User: A tryptophan sits in a loop just before the last strand of my target, a cyclic phosphodiesterase-like protein from Shimia. How does my 75-residue minibinder meet that region?

Target: MNTSADLFSLWLLLPPDVSKRLRQHINRLSELADSPRFEPHITIASDLTWEDCLEIEHKASILNCTQEDTLRFDRIAWGERYFQSIYLPVRLPAPIAALREEAFAKRDVQPDFPPHISVAYGAKKSPELGAPIAEIEDEFSGLQTAIGSFALVASSENRPISQWKILRTTSARIHNPD

Starting binder: MAEKVEFDEDLKSLRIEDEDGDLYVAILTESGYLIMSADYDGDEDELEDYLENFYEIFEKAKKFFIDKGLLKAAA

Structure prediction before any mutation:
Amino acid sequence: MNTSADLFSLWLLLPPDVSKRLRQHINRLSELADSPRFEPHITIASDLTWEDCLEIEHKASILNCTQEDTLRFDRIAWGERYFQSIYLPVRLPAPIAALREEAFAKRDVQPDFPPHISVAYGAKKSPELGAPIAEIEDEFSGLQTAIGSFALVASSENRPISQWKILRTTSARIHNPD
Amino acid sequence: MAEKVEFDEDLKSLRIEDEDGDLYVAILTESGYLIMSADYDGDEDELEDYLENFYEIFEKAKKFFIDKGLLKAAA
Repeated sequence: MNTSADLFSLWLLLPPDVSKRLRQHINRLSELADSPRFEPHITIASDLTWEDCLEIEHKASILNCTQEDTLRFDRIAWGERYFQSIYLPVRLPAPIAALREEAFAKRDVQPDFPPHISVAYGAKKSPELGAPIAEIEDEFSGLQTAIGSFALVASSENRPISQWKILRTTSARIHNPD
Repeated sequence: MAEKVEFDEDLKSLRIEDEDGDLYVAILTESGYLIMSADYDGDEDELEDYLENFYEIFEKAKKFFIDKGLLKAAA
């Protein structure tokens, strides 16, 4: 099968308890804003060929980053682009941020948008979103949490979100601390 | 149903099969890192449970390697 449209992404996931809360908020916003549902994630690499995405996945598996490294959530934000609609900017650990920069370089694209977790895509702004968004802000702004797993995903901007599919997960690795 | 485990001492590889037959492979690399991977072939309805189970199985793998003296517990 010749499929030039088969593109892949690498996501950083959150720990299960954080992902569960984010998923509940995503689902609530999806109902209120008539927007798609999706698994909460931070994009590390997007729209790569299989071979390039596997290379980034391998580099993620050998990063000098431990479960002691944390993510920090910033204040909730709005954007005008479909995939940057309502989101939480995040601060990544330096090794992961560097990996993300390398991954975007493979597309000859600079990552001009900061690392973030979307909570809605393509959401129409309306007054009924105010309370749900305030709850997300209260719960996550300034929060620090552990990183989760990396996920290899059949996902691209040209693939319908309902067809995005996690294919494999790889733990954030543990280095012997002493 | 209990997980089935197989440990390869030469490769420092632990294979864990859960009650649904899903396979998780944890490896302690020669550079001293523990990582675990699993392919996923479920649907969207099962994804949340899979992700939670992946984390739980990784904690069990970490404990196994600590108990073997191959990985040090965090201080």

Reply: The binder's fourth strand pairs with the target's backbone from Leu167 to Asn176, just past that tryptophan, Trp164. Its first helix lies alongside, reaching target Leu13, Arg23 and Glu39. All structures and binding changes here are computed, not measured, and come from a model's assessment of each interface.

User: What does Phe58 to Val do in the binder's helix?

Reply: It is predicted to diminish binding. Phe58 rests against target Ser171 and Ile174, while valine reaches only Ile174, probably leaving a gap. Binder Gly32 also loses its backbone hydrogen bond to target Asn176.

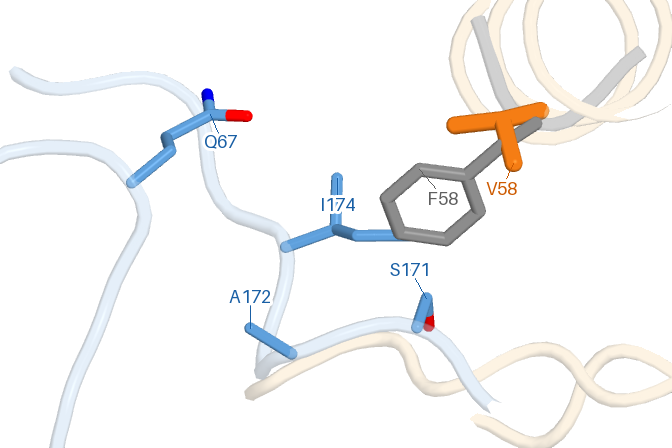
Phe58 to Val near target Ser171 and Ile174, with the old side chain gray, the new one orange and target residues blue. Only one of the repeated predictions is pictured each time, with dashes for its possible hydrogen bonds; the description keeps to bonds found in a majority of the models.

User: And Leu51 to Glu, in the same helix?

Reply: Predicted binding diminishes sharply, and the mutant has no reliable placement. Leu51 touches target Leu13 and Glu39, so glutamate would plausibly bury a charge beside another acid.

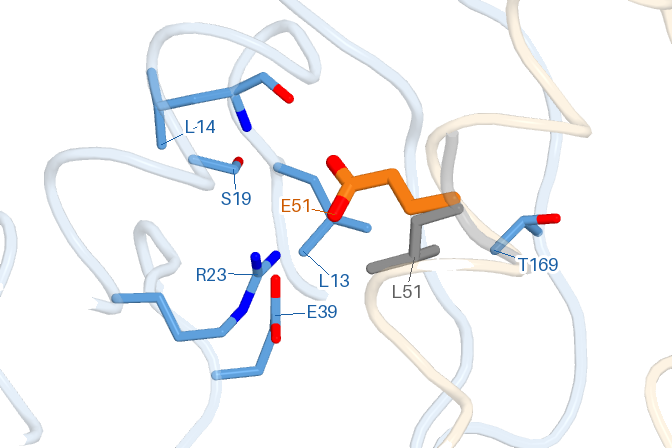
Leu51 to Glu, overlaid on the parent pose, near target Leu13 and Glu39.

User: How about Phe54 to Leu?

Reply: This is predicted to diminish binding greatly. The helix's Phe54 lies across target Thr169, Thr170 and Ser171, and with leucine the model cannot settle on a complex. A broad, flat ring may be needed to cover that stretch.

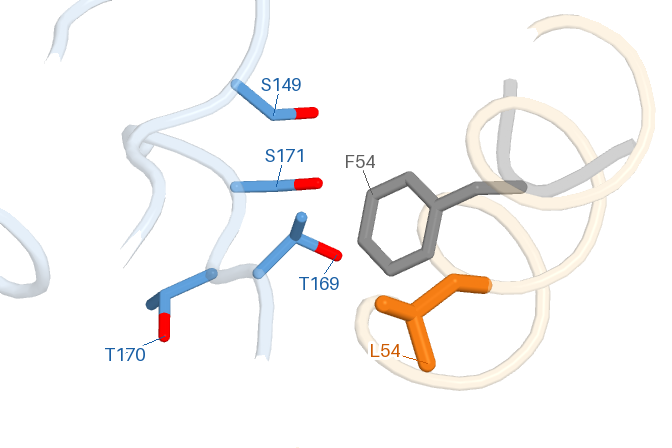
Phe54 to Leu beside target Thr169, Thr170 and Ser171.

User: What happens with Glu44 to Asn?

Reply: It is predicted to boost binding greatly. Glu44, early in the helix, has no lasting partner, whereas asparagine hydrogen-bonds to the backbone of target Trp164. A short, neutral amide seems to suit that loop. This mutant becomes the parent sequence.

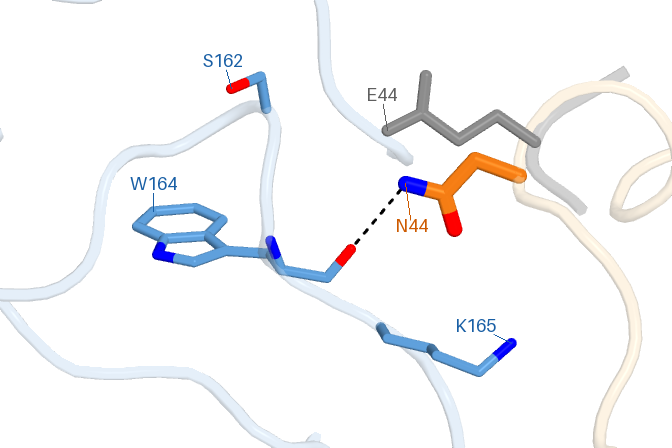
Glu44 to Asn beside target Ser162, Trp164 and Lys165.

User: Ile35 to Tyr, on the pairing strand?

Reply: The mutation is predicted to diminish binding. Isoleucine touches target Ser61, Thr170 and Arg173. Tyrosine keeps the latter two but loses Ser61, which may explain the cost in this background.

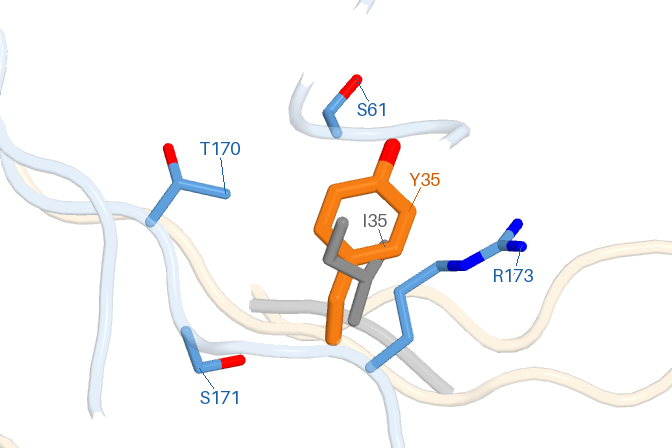
Ile35 to Tyr among target Ser61, Thr170 and Arg173.

User: What about Gly32 to Leu, Ile35 to Gln, Asp39 to Gln and Phe58 to Tyr together?

Reply: Predicted binding is much diminished, with no trustworthy pose. The set disturbs both ends of the binder's strand, including Asp39's salt bridge to target Arg168, and makes positions 35 and 58 more polar. No single mutation can be blamed.

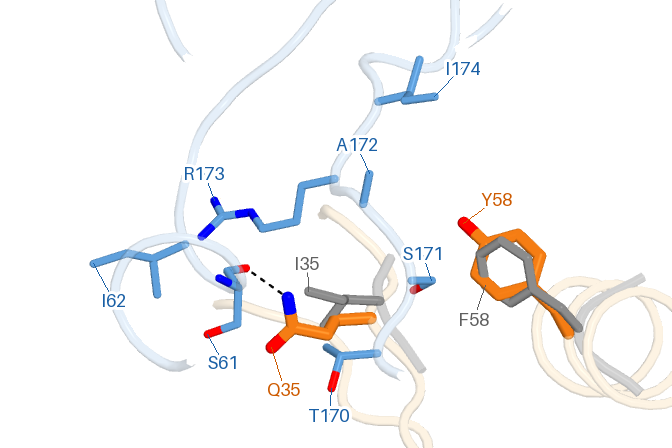
Ile35 to Gln and Phe58 to Tyr near target Ser171, Arg173 and Ile174.

User: And Asp39 to Asn, Glu48 to Gln, Leu70 to Pro and Leu71 to Ile?

Reply: Together they are predicted to diminish binding steeply. The neutral amides give up salt bridges to target Arg168 and Arg23, although Gln48 hydrogen-bonds to Arg23 and the Pro16 backbone. In the binder's terminal loop, Pro70 loses a backbone bond to target Asn176, and Ile71 shifts from Asn176 to His175. Their separate costs are unknown.

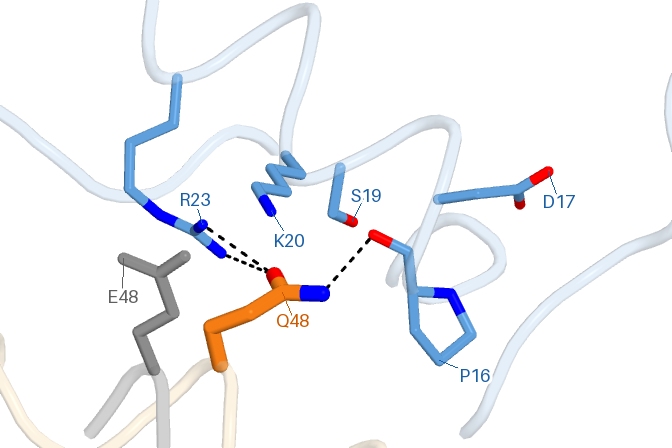
Glu48 to Gln near target Pro16, Lys20 and Arg23.

User: What does Glu48 to Phe do alone?

Reply: It is predicted to diminish binding heavily. The helix trades a salt bridge with target Arg23 for a ring against Lys20 and Arg23. That positively charged patch probably favors an acid.

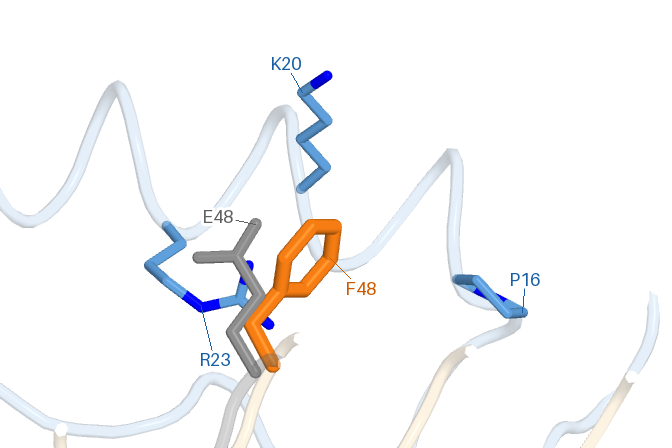
Glu48 to Phe beside target Lys20 and Arg23.

User: How do Ser31 to Asp, Ile35 to Tyr, Tyr40 to His and Leu51 to Val fare together?

Reply: They are predicted to boost binding. His40, just past the strand, keeps its backbone pairing with target Leu167, nestles against Ile166 through Arg168 and hydrogen-bonds to Thr169. Val51 touches target Glu39 instead of Leu13, Tyr35 retains only Arg173, and Asp31, in a loop, has no consistent partner.

The gain comes despite losing the Asn44 hydrogen bond and Glu48 salt bridge. His40 is a plausible contributor, but its effect is not isolated. All four mutations enter the parent sequence.

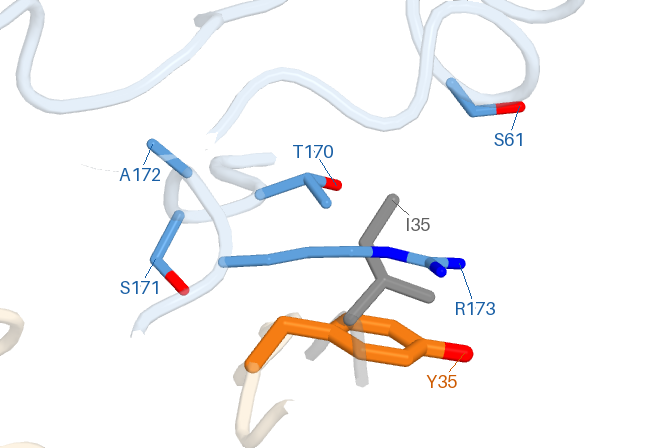
Ile35 to Tyr near target Ser61, Thr170 and Arg173.

User: Phe58 to Met on this parent?

Reply: Binding is predicted to diminish substantially. Methionine only grazes target Ser149 and Ser171, and binder Leu34 loses its backbone bond to target Ile174. As with valine, the inference is that the phenyl ring supports this end of the pairing.

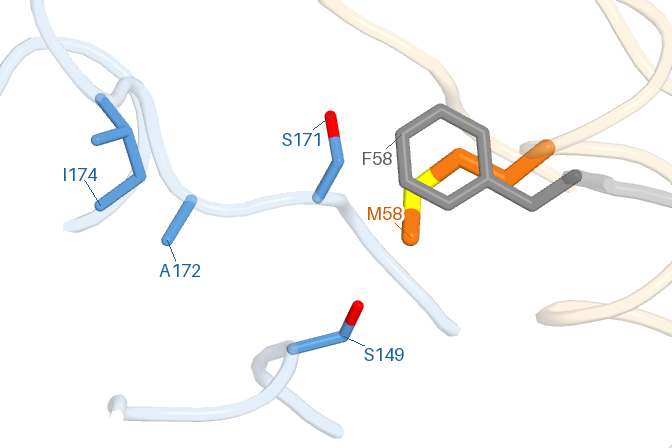
Phe58 to Met near target Ser149, Ser171 and Ile174.

User: And Tyr35 to Lys?

Reply: This mutant's predicted binding is greatly diminished. Lysine still lies against target Arg173, bringing like charges together, which may offset a new salt bridge from binder Asp31 to that arginine. Binder Ser37 also loses its bond to the target's Thr169 backbone.

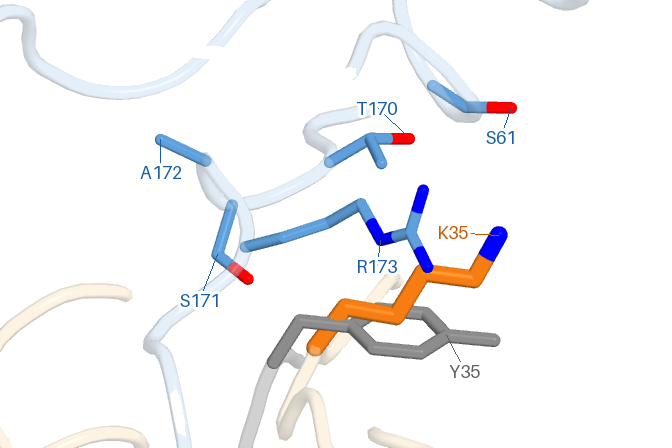
Tyr35 to Lys beside target Arg173.

User: What of Asp39 to Pro, Leu47 to Met, Phe54 to Asn and Leu70 to Ile?

Reply: The combination is predicted to diminish binding severely, leaving the docking uncertain. Proline removes the acid facing target Arg168 and could distort the strand, while asparagine removes the ring over Thr169 through Ser171. Met47 alters the helix's contact near target Trp11, and Ile70 the loop by Asn176. Any could contribute.

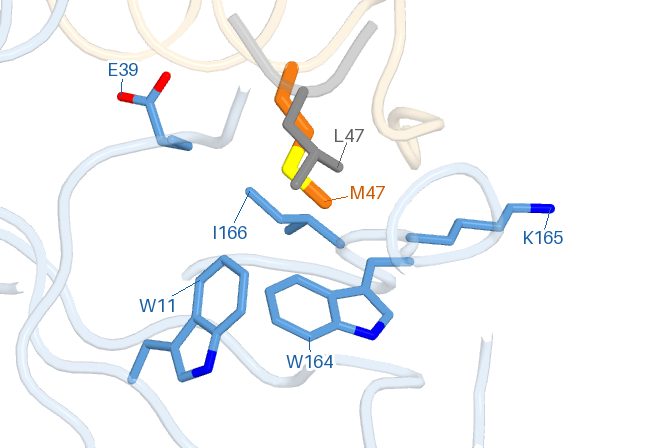
Leu47 to Met among target Trp11, Glu39, Trp164 and Ile166.

User: Leu34 to Tyr, Met36 to Phe, Ala38 to Leu and Phe54 to Ile?

Reply: These are predicted to diminish binding drastically, and no dependable complex emerges. The strand positions pair with target Ile174, Ser171 and Thr169, respectively, so added bulk may force the backbones apart. The loss of the Phe54 ring confounds that reading.

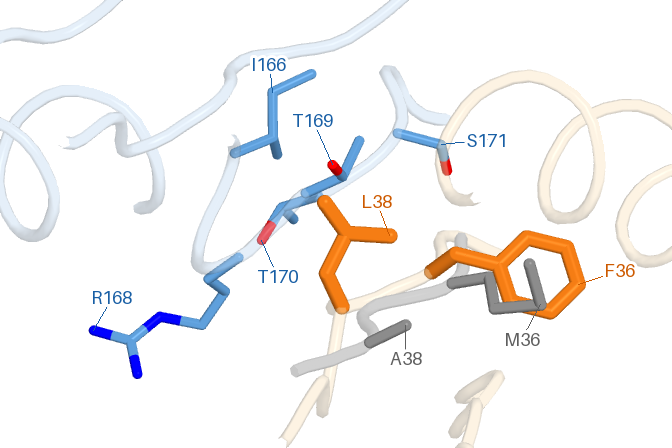
Met36 to Phe and Ala38 to Leu, overlaid on the parent pose, near target Thr169 and Ser171.

User: And Leu34 to Trp, Ala38 to Arg, Glu48 to Pro and Leu71 to Tyr?

Reply: Predicted binding diminishes by a wide margin, without a credible pose. Larger side chains may crowd the strand pairing and the loop at target Asn176, and proline could kink the helix facing Arg23. The causes cannot be separated.

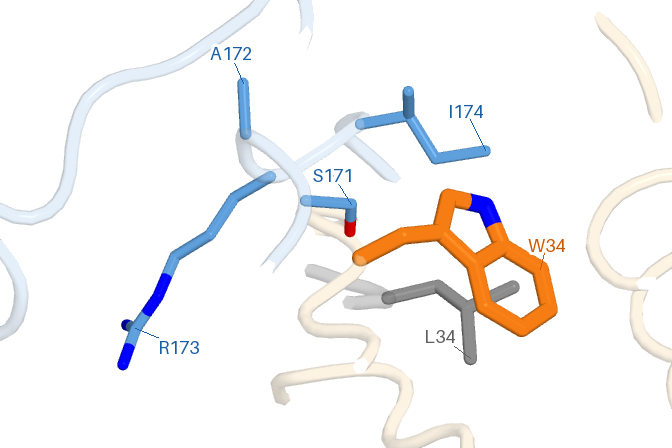
Leu34 to Trp, overlaid on the parent pose, near target Ser171 and Ile174.

User: How does Val51 to His fare?

Reply: It is predicted to diminish binding. Histidine leaves target Glu39 to touch Leu13 and hydrogen-bond to the Leu14 backbone, but binder Leu47 loses target Trp11, and Ser37 loses Thr169 and Thr170. Taken with the glutamate result, this suggests a spot suited to nonpolar side chains.

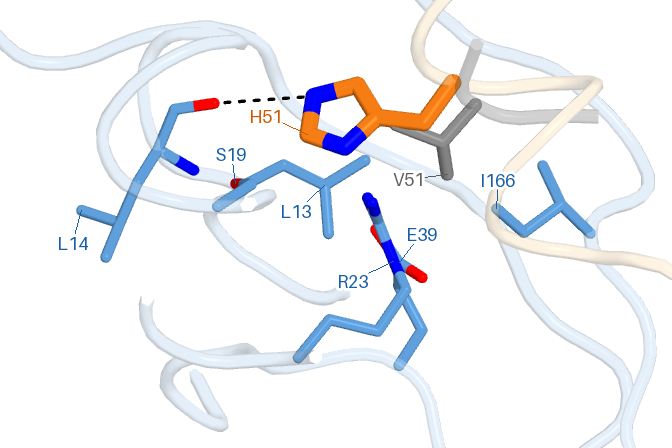
Val51 to His near target Leu13, Leu14 and Glu39.

User: What about Leu47 to Phe?

Reply: That is predicted to boost binding. Phenylalanine keeps leucine's contacts with target Trp11, Glu39, Trp164, Lys165 and Ile166 and also reaches Val153, apparently filling the hollow under the helix more completely. Binder His40 gains a bond to the target's Thr169 backbone. Phe47 joins the parent sequence.

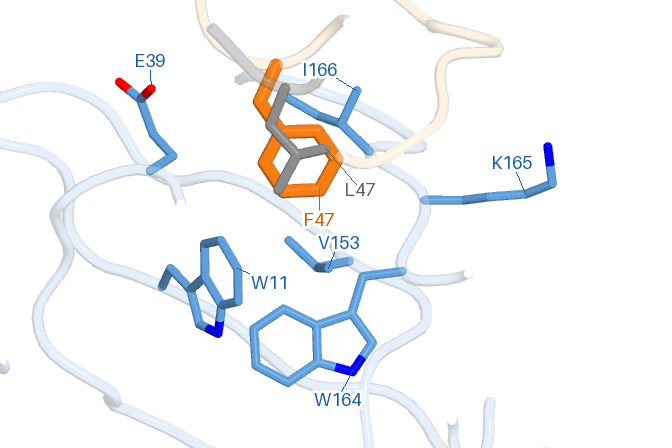
Leu47 to Phe among target Trp11, Val153, Trp164 and Ile166.

User: And Tyr35 to Phe?

Reply: It is predicted to diminish binding strongly. Either ring rests on target Arg173, so the local contacts don't explain why. Elsewhere, binder Gly32, Tyr33 and His40 lose hydrogen bonds to target Asn176, Asn64 and the Thr169 backbone, respectively.

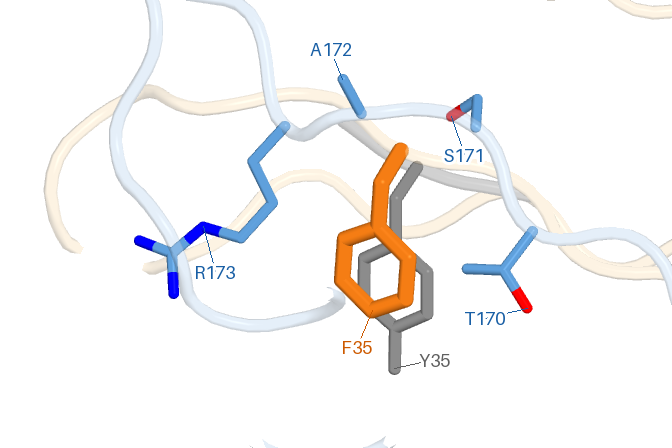
Tyr35 to Phe beside target Arg173.

User: Which design comes out best overall?

Reply: The one carrying Asp31, Tyr35, His40, Asn44, Phe47 and Val51. Its modelled interface is confident, and it is predicted to bind far better than the start.

Final binder: MAEKVEFDEDLKSLRIEDEDGDLYVAILTEDGYLYMSADHDGDNDEFEDYVENFYEIFEKAKKFFIDKGLLKAAA

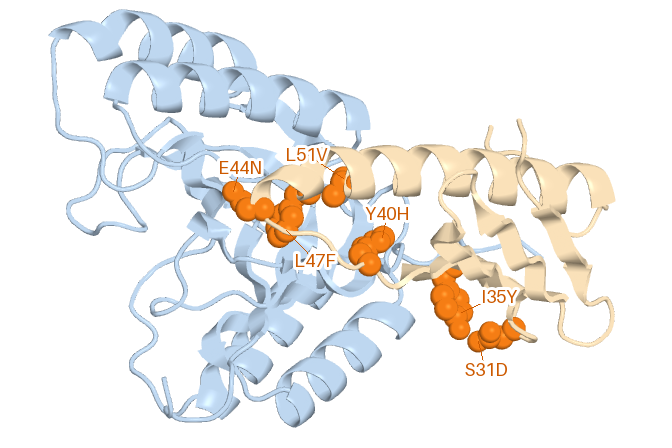
The final complex, with the target pale blue, the binder pale orange and side chains that differ from the start as orange spheres.

User: So what does this target want from a binder?

Reply: The predictions favor a strand paired along target Leu167 to Asn176, backed by a closely fitting helix. On that helix, they favor phenylalanine at 47 in the hollow by target Trp11 and Val153, and at 54 and 58 over Thr169 to Ile174. Position 51 suits valine or leucine. Around this core, they favor Asn44 against the target's Trp164 loop and Glu48 facing Arg23.

His40 and the Asp39 bridge to target Arg168 are less certain, since neither position changes alone. Position 35 depends on context: tyrosine fares worse than isoleucine in one background, yet far better than lysine or phenylalanine in others.

The predictions disfavor losing the rings at 54 or 58, a polar residue at 51, a ring at 48 and a positive charge beside target Arg173. Prolines at the interface and extra bulk at binder positions 34, 36 and 38 also look risky, though that evidence comes only from combined mutations.